Mutations in a minibinder against an ASCH domain-containing protein

The binder covered a largely acidic surface of its target, an ASCH domain-containing protein. This surface took in a helix near the N terminus, a stretch of helix and loop rich in carboxylates and amides, and nearby loops and strands. The 72-residue minibinder met it with three strands, an arginine-rich loop and the end of its second helix. All structures and binding outcomes described here were predicted by a model, and none was measured.

Target sequence: MTDHNDNMEDLQVTYPGAGTFKLADTKGRVEHLNRLVAAKQKTATCLPWSEFENDQGALPQKGRCDIIANWDGSPAMVVRTLTVEKIKFRHVTPQLALAEGEDKDIEAWRKRTAKAFGTKGVLDRDTLLVFETFELVEDLSVR

Starting binder sequence: MTLEELVRRNGLDVNEFSVTDAAGQERFFYLVARKRGRGTTVGSADRDVAEREAYRVVLAAIERRLRERAAR

Structure prediction before any mutation:
Amino acid sequence: MTDHNDNMEDLQVTYPGAGTFKLADTKGRVEHLNRLVAAKQKTATCLPWSEFENDQGALPQKGRCDIIANWDGSPAMVVRTLTVEKIKFRHVTPQLALAEGEDKDIEAWRKRTAKAFGTKGVLDRDTLLVFETFELVEDLSVR
Amino acid sequence: MTLEELVRRNGLDVNEFSVTDAAGQERFFYLVARKRGRGTTVGSADRDVAEREAYRVVLAAIERRLRERAAR
Repeated sequence: MTDHNDNMEDLQVTYPGAGTFKLADTKGRVEHLNRLVAAKQKTATCLPWSEFENDQGALPQKGRCDIIANWDGSPAMVVRTLTVEKIKFRHVTPQLALAEGEDKDIEAWRKRTAKAFGTKGVLDRDTLLVFETFELVEDLSVR
Repeated sequence: MTLEELVRRNGLDVNEFSVTDAAGQERFFYLVARKRGRGTTVGSADRDVAEREAYRVVLAAIERRLRERAAR
């Protein structure tokens, strides 16, 4: 779609230093989660520290605007990172869990997260997660 | 080695997309990232240039990971 501001050079000028990332590793999940962010229902995301320990340039940074991508890599939205925490799975609060936007309570969040990151649905409770919160700055699909 | 083979062997992902501006000029982009982490987008009006830039980004990412692993 060319009727919104989708010039990548303009995005890098407007949002200097922005990294680009997908919220999931399958098309259907990316589309689903992007809709939740666009609706301001999803305001947090997390990944295990193991995803970053050998690639720390991939980490979010507090205060930076980054680009959430569509499945094909094109920019979908701009978000600003508000907090970044490295916290144990067992220490995640209901507030952070619900901010991920997919779960009705923390027990549902724990089940989904253990399924996603664990082995046979079990995740070590001391697993370190990089948990970020963010705010929607711009929905590039409505430009 | 093709860009796709290089990224696959190293746990990276690459996405190609294009954008046409208001003047009708097409630009080609490659997003180079882990499937689940922040990455870099490079692009050019010339697809082969964009792909070569993406290849350089992938090689730099591999080198960075090796340095980080060695520093631990």

Each step was made on the baseline, the best design up to that point, and compared with it.

1. The F17L/E68V variant was predicted to engage the target far less strongly than the starting design. Binder Phe17, on the first strand, had rested against target Met8, Gly73, Ser74 and Pro75, while binder Glu68, on the second helix, had hydrogen-bonded to the backbone of target Asp55 and Gln56. Leucine offers no flat ring and valine no polar tip, so either could have contributed, but the variant could not be placed reliably.

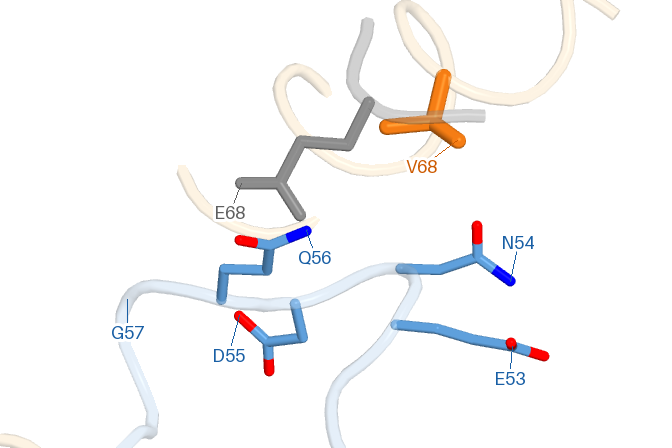
E68V overlaid on the baseline pose near target Asp55 and Gln56, with the old side chain gray, the new one orange and target residues blue. Throughout, dashed lines are the polar contacts of just the one model drawn; some don't hold up in repeat predictions, and the text doesn't count them.

2. With F29Y, on the second strand, predicted binding went up. Binder Phe29 had touched only target Met8. Tyrosine extended that packing to target Asn7 and Glu9 and hydrogen-bonded to Glu9 and the Met8 backbone. The hydroxyl probably helped by reaching polar partners while the ring kept its hydrophobic contact. F29Y was carried forward.

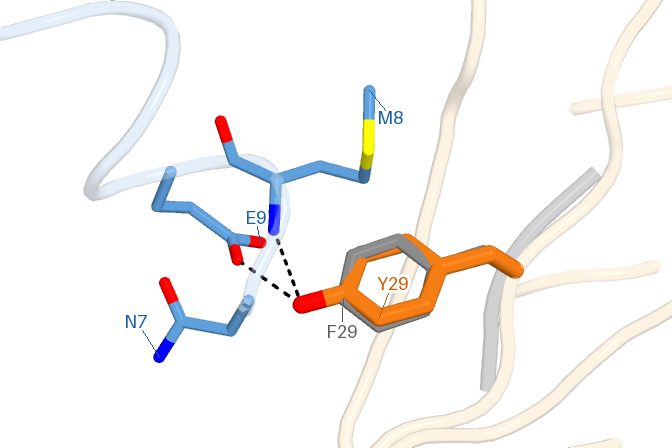
F29Y beside target Asn7, Met8 and Glu9.

3. For R27P with R34Q, the computed verdict was strongly unfavorable. Binder Arg27, on the second strand, and Arg34, in the loop, had formed salt bridges with target Glu9 and Glu51, respectively. Pro27 made no lasting contact, Gln34 only grazed target Asp55 and Ala58, and binder Tyr29 lost its hydrogen bonds. Lost charge pairing and distortion of the strand by proline were both plausible causes.

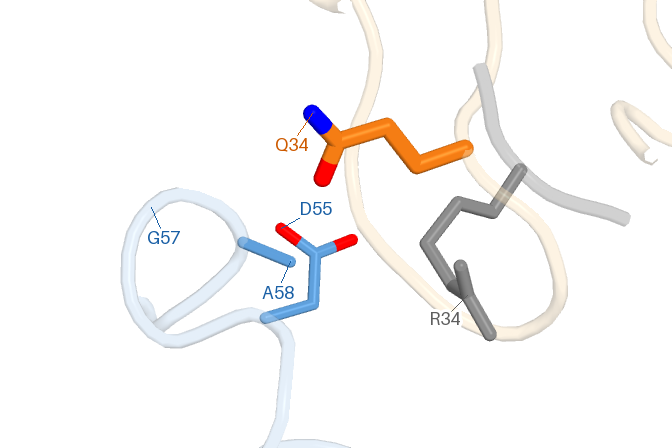
R34Q near target Asp55, Gly57 and Ala58, with the old binder overlaid on the new pose.

4. The F17H/R38E mutant was classified by prediction as sharply affinity-reducing. In the binder loop, Arg38 had lain against target Gly19, Phe21, Ala58 and Pro60 and formed salt bridges with target Asp66 and Glu132. Glutamate would be expected to repel those carboxylates, and histidine at binder position 17 would suit the hydrophobic patch less well. No dependable pose emerged, and the two effects could not be separated.

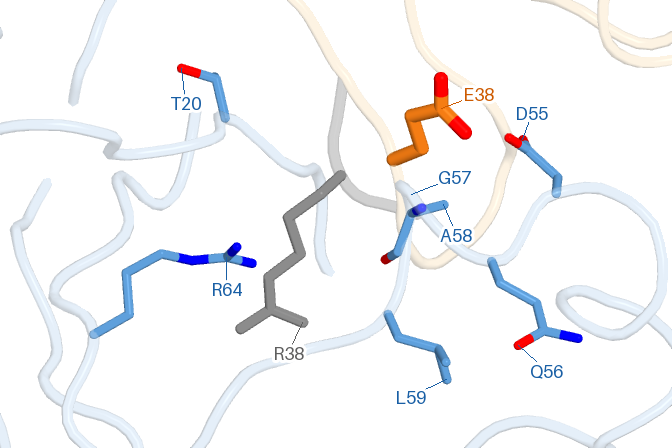
R38E overlaid on the baseline pose near target Thr20, Ala58 and Arg64.

5. Modelled engagement of the target waned with R36N. Binder Arg36, in the same loop, had contacted target Leu23, Ala24 and Leu47 and hydrogen-bonded to the Leu23 backbone. Asparagine kept only Leu47, and binder Arg38 lost its backbone hydrogen bond to target Ala58. Arginine's long, flexible side chain probably both reached this patch and steadied the loop.

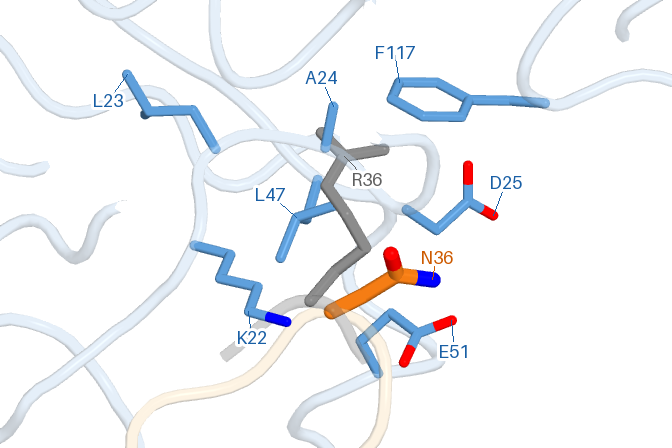
R36N among target Leu23, Ala24 and Leu47.

6. In silico, V49E with R69A left affinity about the same, and the baseline was retained. Both positions lay on the binder's second helix. Residue 49 had no persistent target contact in either form, and residue 69 merely brushed target Asn54 before and after, so there was apparently little to lose.

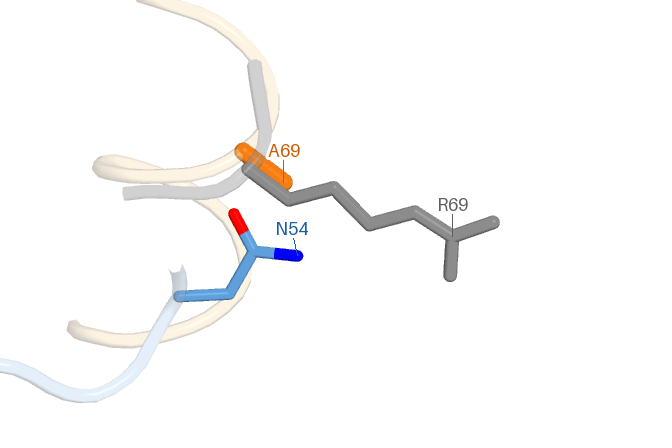
R69A next to target Asn54.

7. The R34L/R36V variant was predicted to engage the target less strongly than the baseline. Binder Leu34 gave up arginine's salt bridge and hydrogen bond to target Glu51. Binder Val36 sat against target Ala24, Asp25 and Leu47 but lacked the hydrogen bond to Leu23. Nonpolar side chains seemed poor substitutes on this acidic surface, although each mutation's share was unresolved.

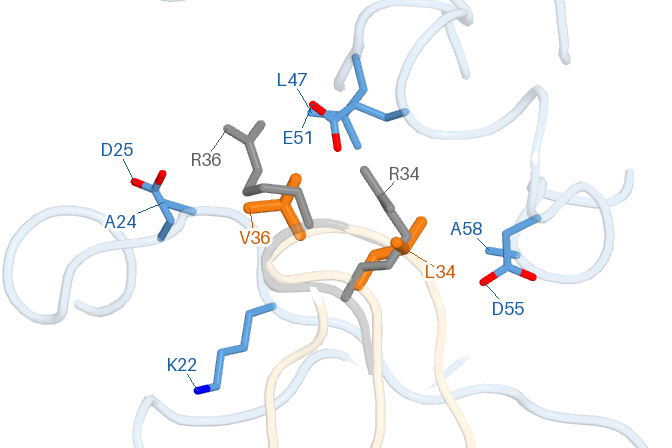
R36V and R34L with target Ala24, Leu47, Glu51 and Asp55.

8. When G39L was made, predicted binding went down steeply. Binder Gly39 had joined the loop to target Thr20 through a hydrogen bond between backbones, whereas the variant had no trustworthy placement. That close approach may leave no room for a side chain, or may require backbone angles that glycine adopts most easily.

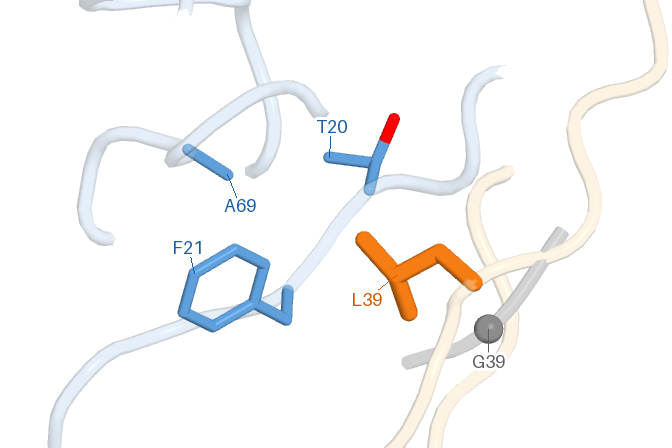
G39L near target Thr20, Phe21 and Ala69.

9. The modelled verdict on R34N with R36Y was strongly unfavorable. Binder Asn34 lost the salt bridge to target Glu51, and binder Tyr36 leaned on target Leu47 and Glu51, leaving Leu23 and Ala24. Binder Gly37 gained a backbone hydrogen bond to target Lys22, but binder Arg38 lost its own to target Ala58. Together the mutations appeared to seat the loop less well.

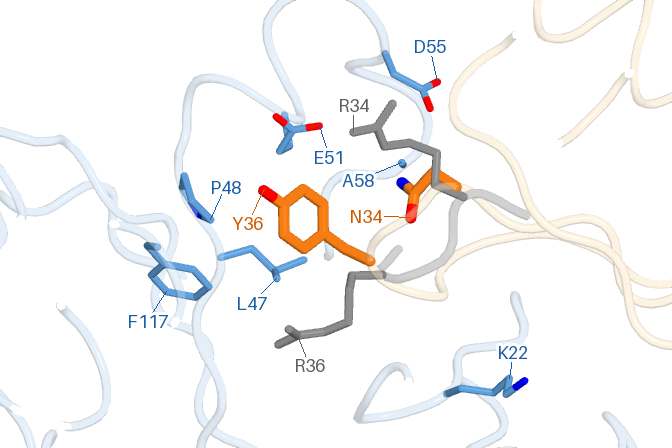
R36Y and R34N with target Leu47, Glu51 and Asp55.

10. The Y29S mutant was computed to be affinity-reducing. Binder Tyr29 had spanned target Asn7, Met8 and Glu9, but serine held no stable contact, and binder Phe17 also parted from Met8. A hydroxyl therefore seemed useful here only with a ring to carry it to the target.

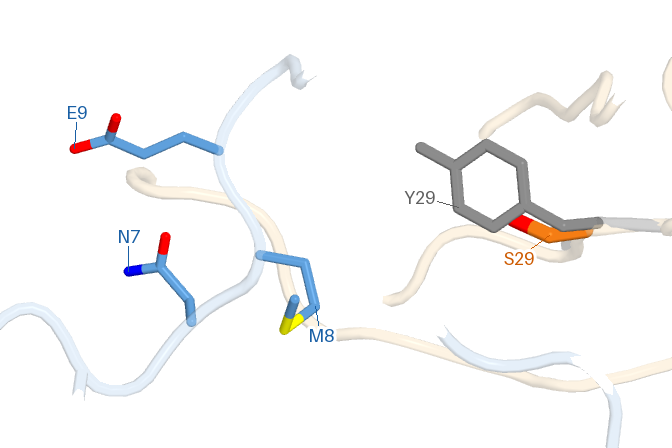
Y29S beside target Asn7, Met8 and Glu9.

11. Predicted engagement by the R34H/G39T variant waned greatly. The mutations replaced the binder's partners for target Glu51 and Thr20, and the complex was too uncertain for new contacts to be read. The result fitted the need for glycine suggested by step 8, though losing the arginine may also have mattered.

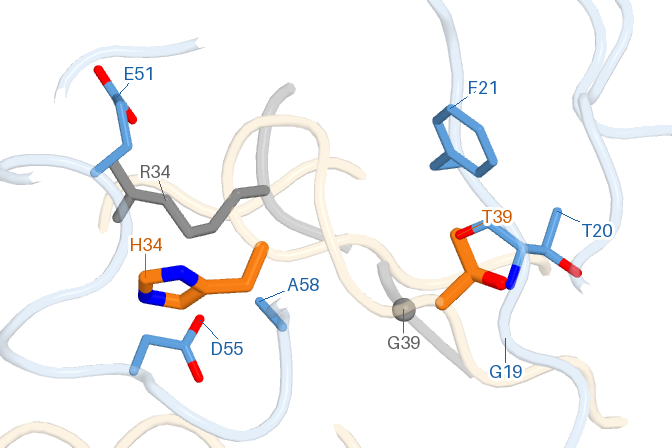
R34H and G39T overlaid on the baseline pose near target Thr20, Glu51 and Asp55.

12. In silico, V58A raised affinity for the target. Neither valine nor alanine at this position in the binder's second helix made sustained target contact. Elsewhere, binder Arg34 exchanged packing against target Asp55 for a salt bridge with it, but the contacts did not clearly explain the gain. V58A joined F29Y in the baseline.

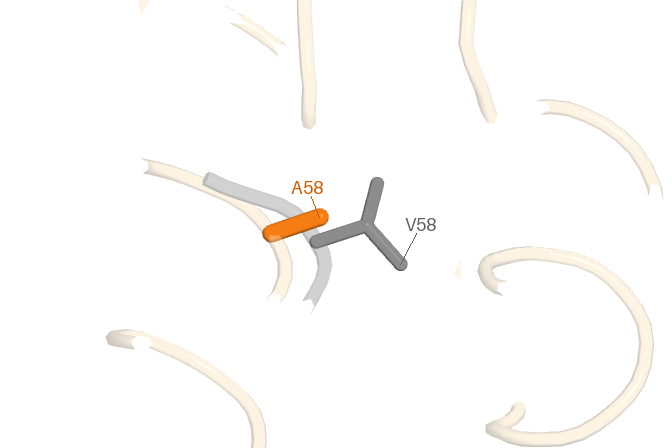
V58A, with no target residue close enough to be drawn.

13. The R69K variant was predicted to engage the target about as strongly as the baseline and was not kept. Binder Arg69 by then rested against target Asn54, and lysine, similarly long and positive, did the same.

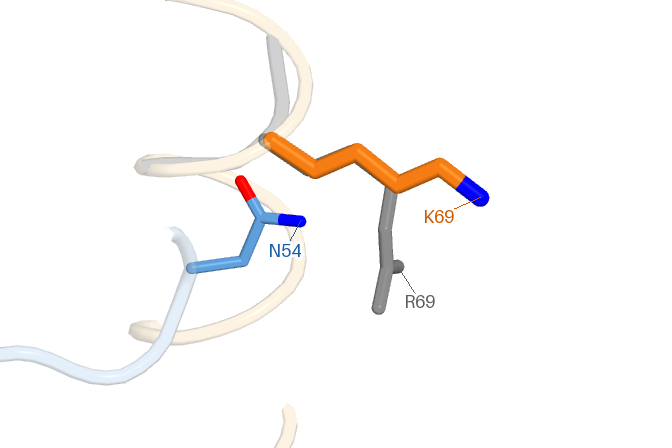
R69K next to target Asn54.

14. With V19Q and R65Y, computed binding went up. On the first strand, binder Val19 had lacked a regular partner, whereas the longer, polar glutamine reached target Asn7 and hydrogen-bonded to the Met8 backbone. On the second helix, binder Tyr65 contacted target Asn54, where arginine had contacted Asp55. The new hydrogen bond was a plausible contributor, but neither mutation was tested alone. Both were carried forward.

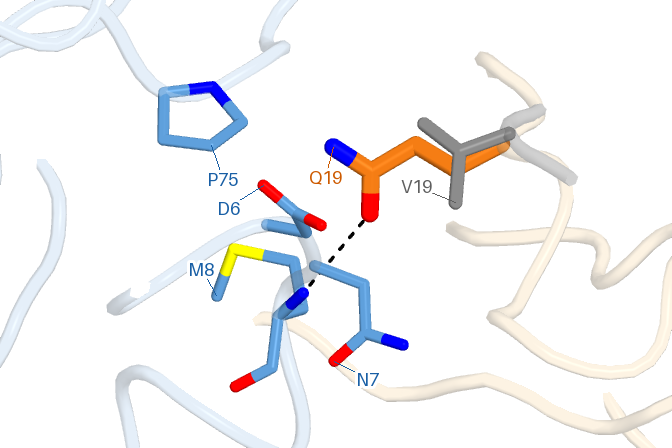
V19Q among target Asp6, Asn7, Met8 and Pro75.

15. For R38E with R64Q, the predicted verdict was strongly unfavorable. The pose shifted, and binder Glu38 touched only target Gly17, abandoning arginine's salt bridges to target Asp66 and Glu132. Binder Arg64 had only skimmed target Asn54, and glutamine made no lasting contact. Charge reversal at position 38, shared with step 4, was a likely cause, although it was never isolated.

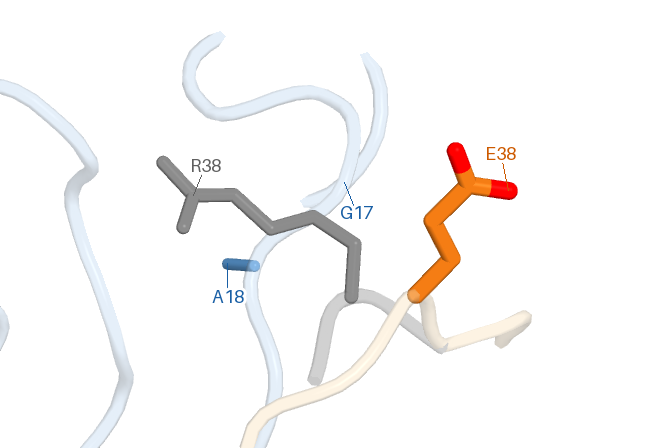
R38E near target Gly17 and Ala18, with the old binder overlaid on the new pose.

16. The Y29F/R34N mutant was classified as affinity-reducing in the prediction. Binder Phe29 still lay against target Met8 and Glu9 but lost the hydrogen bond to Glu9, consistent with step 2. Binder Asn34 replaced a salt bridge to target Asp55 with a hydrogen bond. Either change could have weakened the modelled interface.

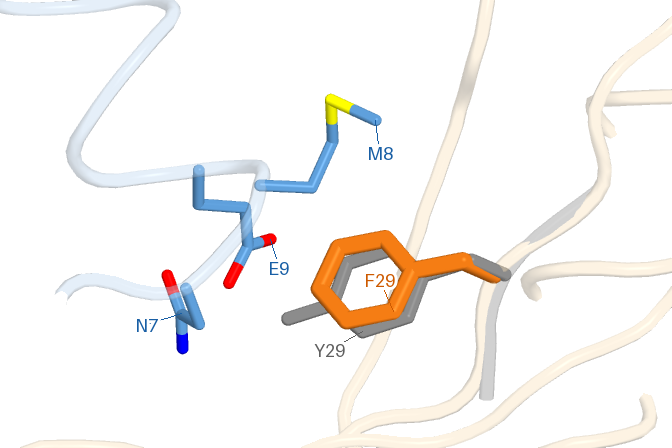
Y29F beside target Asn7, Met8 and Glu9.

The best design was the baseline from step 14, carrying V19Q, F29Y, V58A and R65Y. It was predicted to bind far better than the starting design, with a confidently modelled interface.

Final binder sequence: MTLEELVRRNGLDVNEFSQTDAAGQERFYYLVARKRGRGTTVGSADRDVAEREAYRVALAAIERYLRERAAR

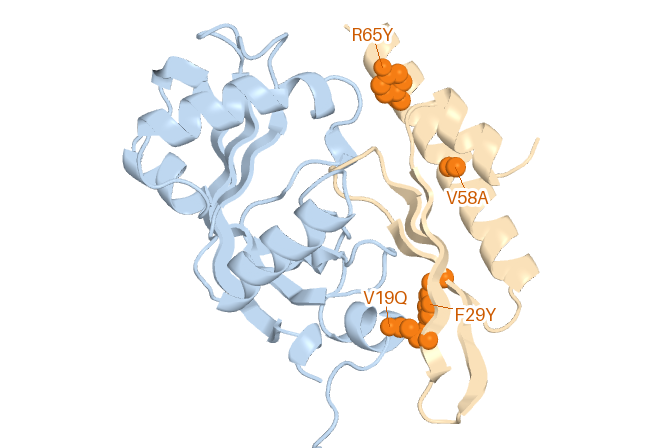
The final complex, with the target pale blue, the binder pale orange and side chains that differ from the start as orange spheres.

Overall, the predictions favored a positively charged binder loop, with Arg38 facing target Asp66 and Glu132, Arg36 spanning target Leu23, Ala24 and Leu47, Arg34 pairing with target Glu51 or Asp55, and Gly39 meeting the backbone of target Thr20. Around target Met8 and Glu9, they favored aromatic packing with long-reaching polar groups, supplied by binder Phe17, Tyr29, Gln19 and Arg27. On the second helix, the best design had a small Ala58, with Tyr65 and Glu68 facing the loop around target Asn54, while binder positions 49 and 69 tolerated the changes tried. Single mutations supported the preferences at binder positions 29, 36, 39 and 58, and the others rested on paired mutations and contacts. The predictions disfavored a side chain at 39, serine at 29 and neutral or acidic replacements for the loop arginines, along with variants that put proline in the second strand or gave up Phe17.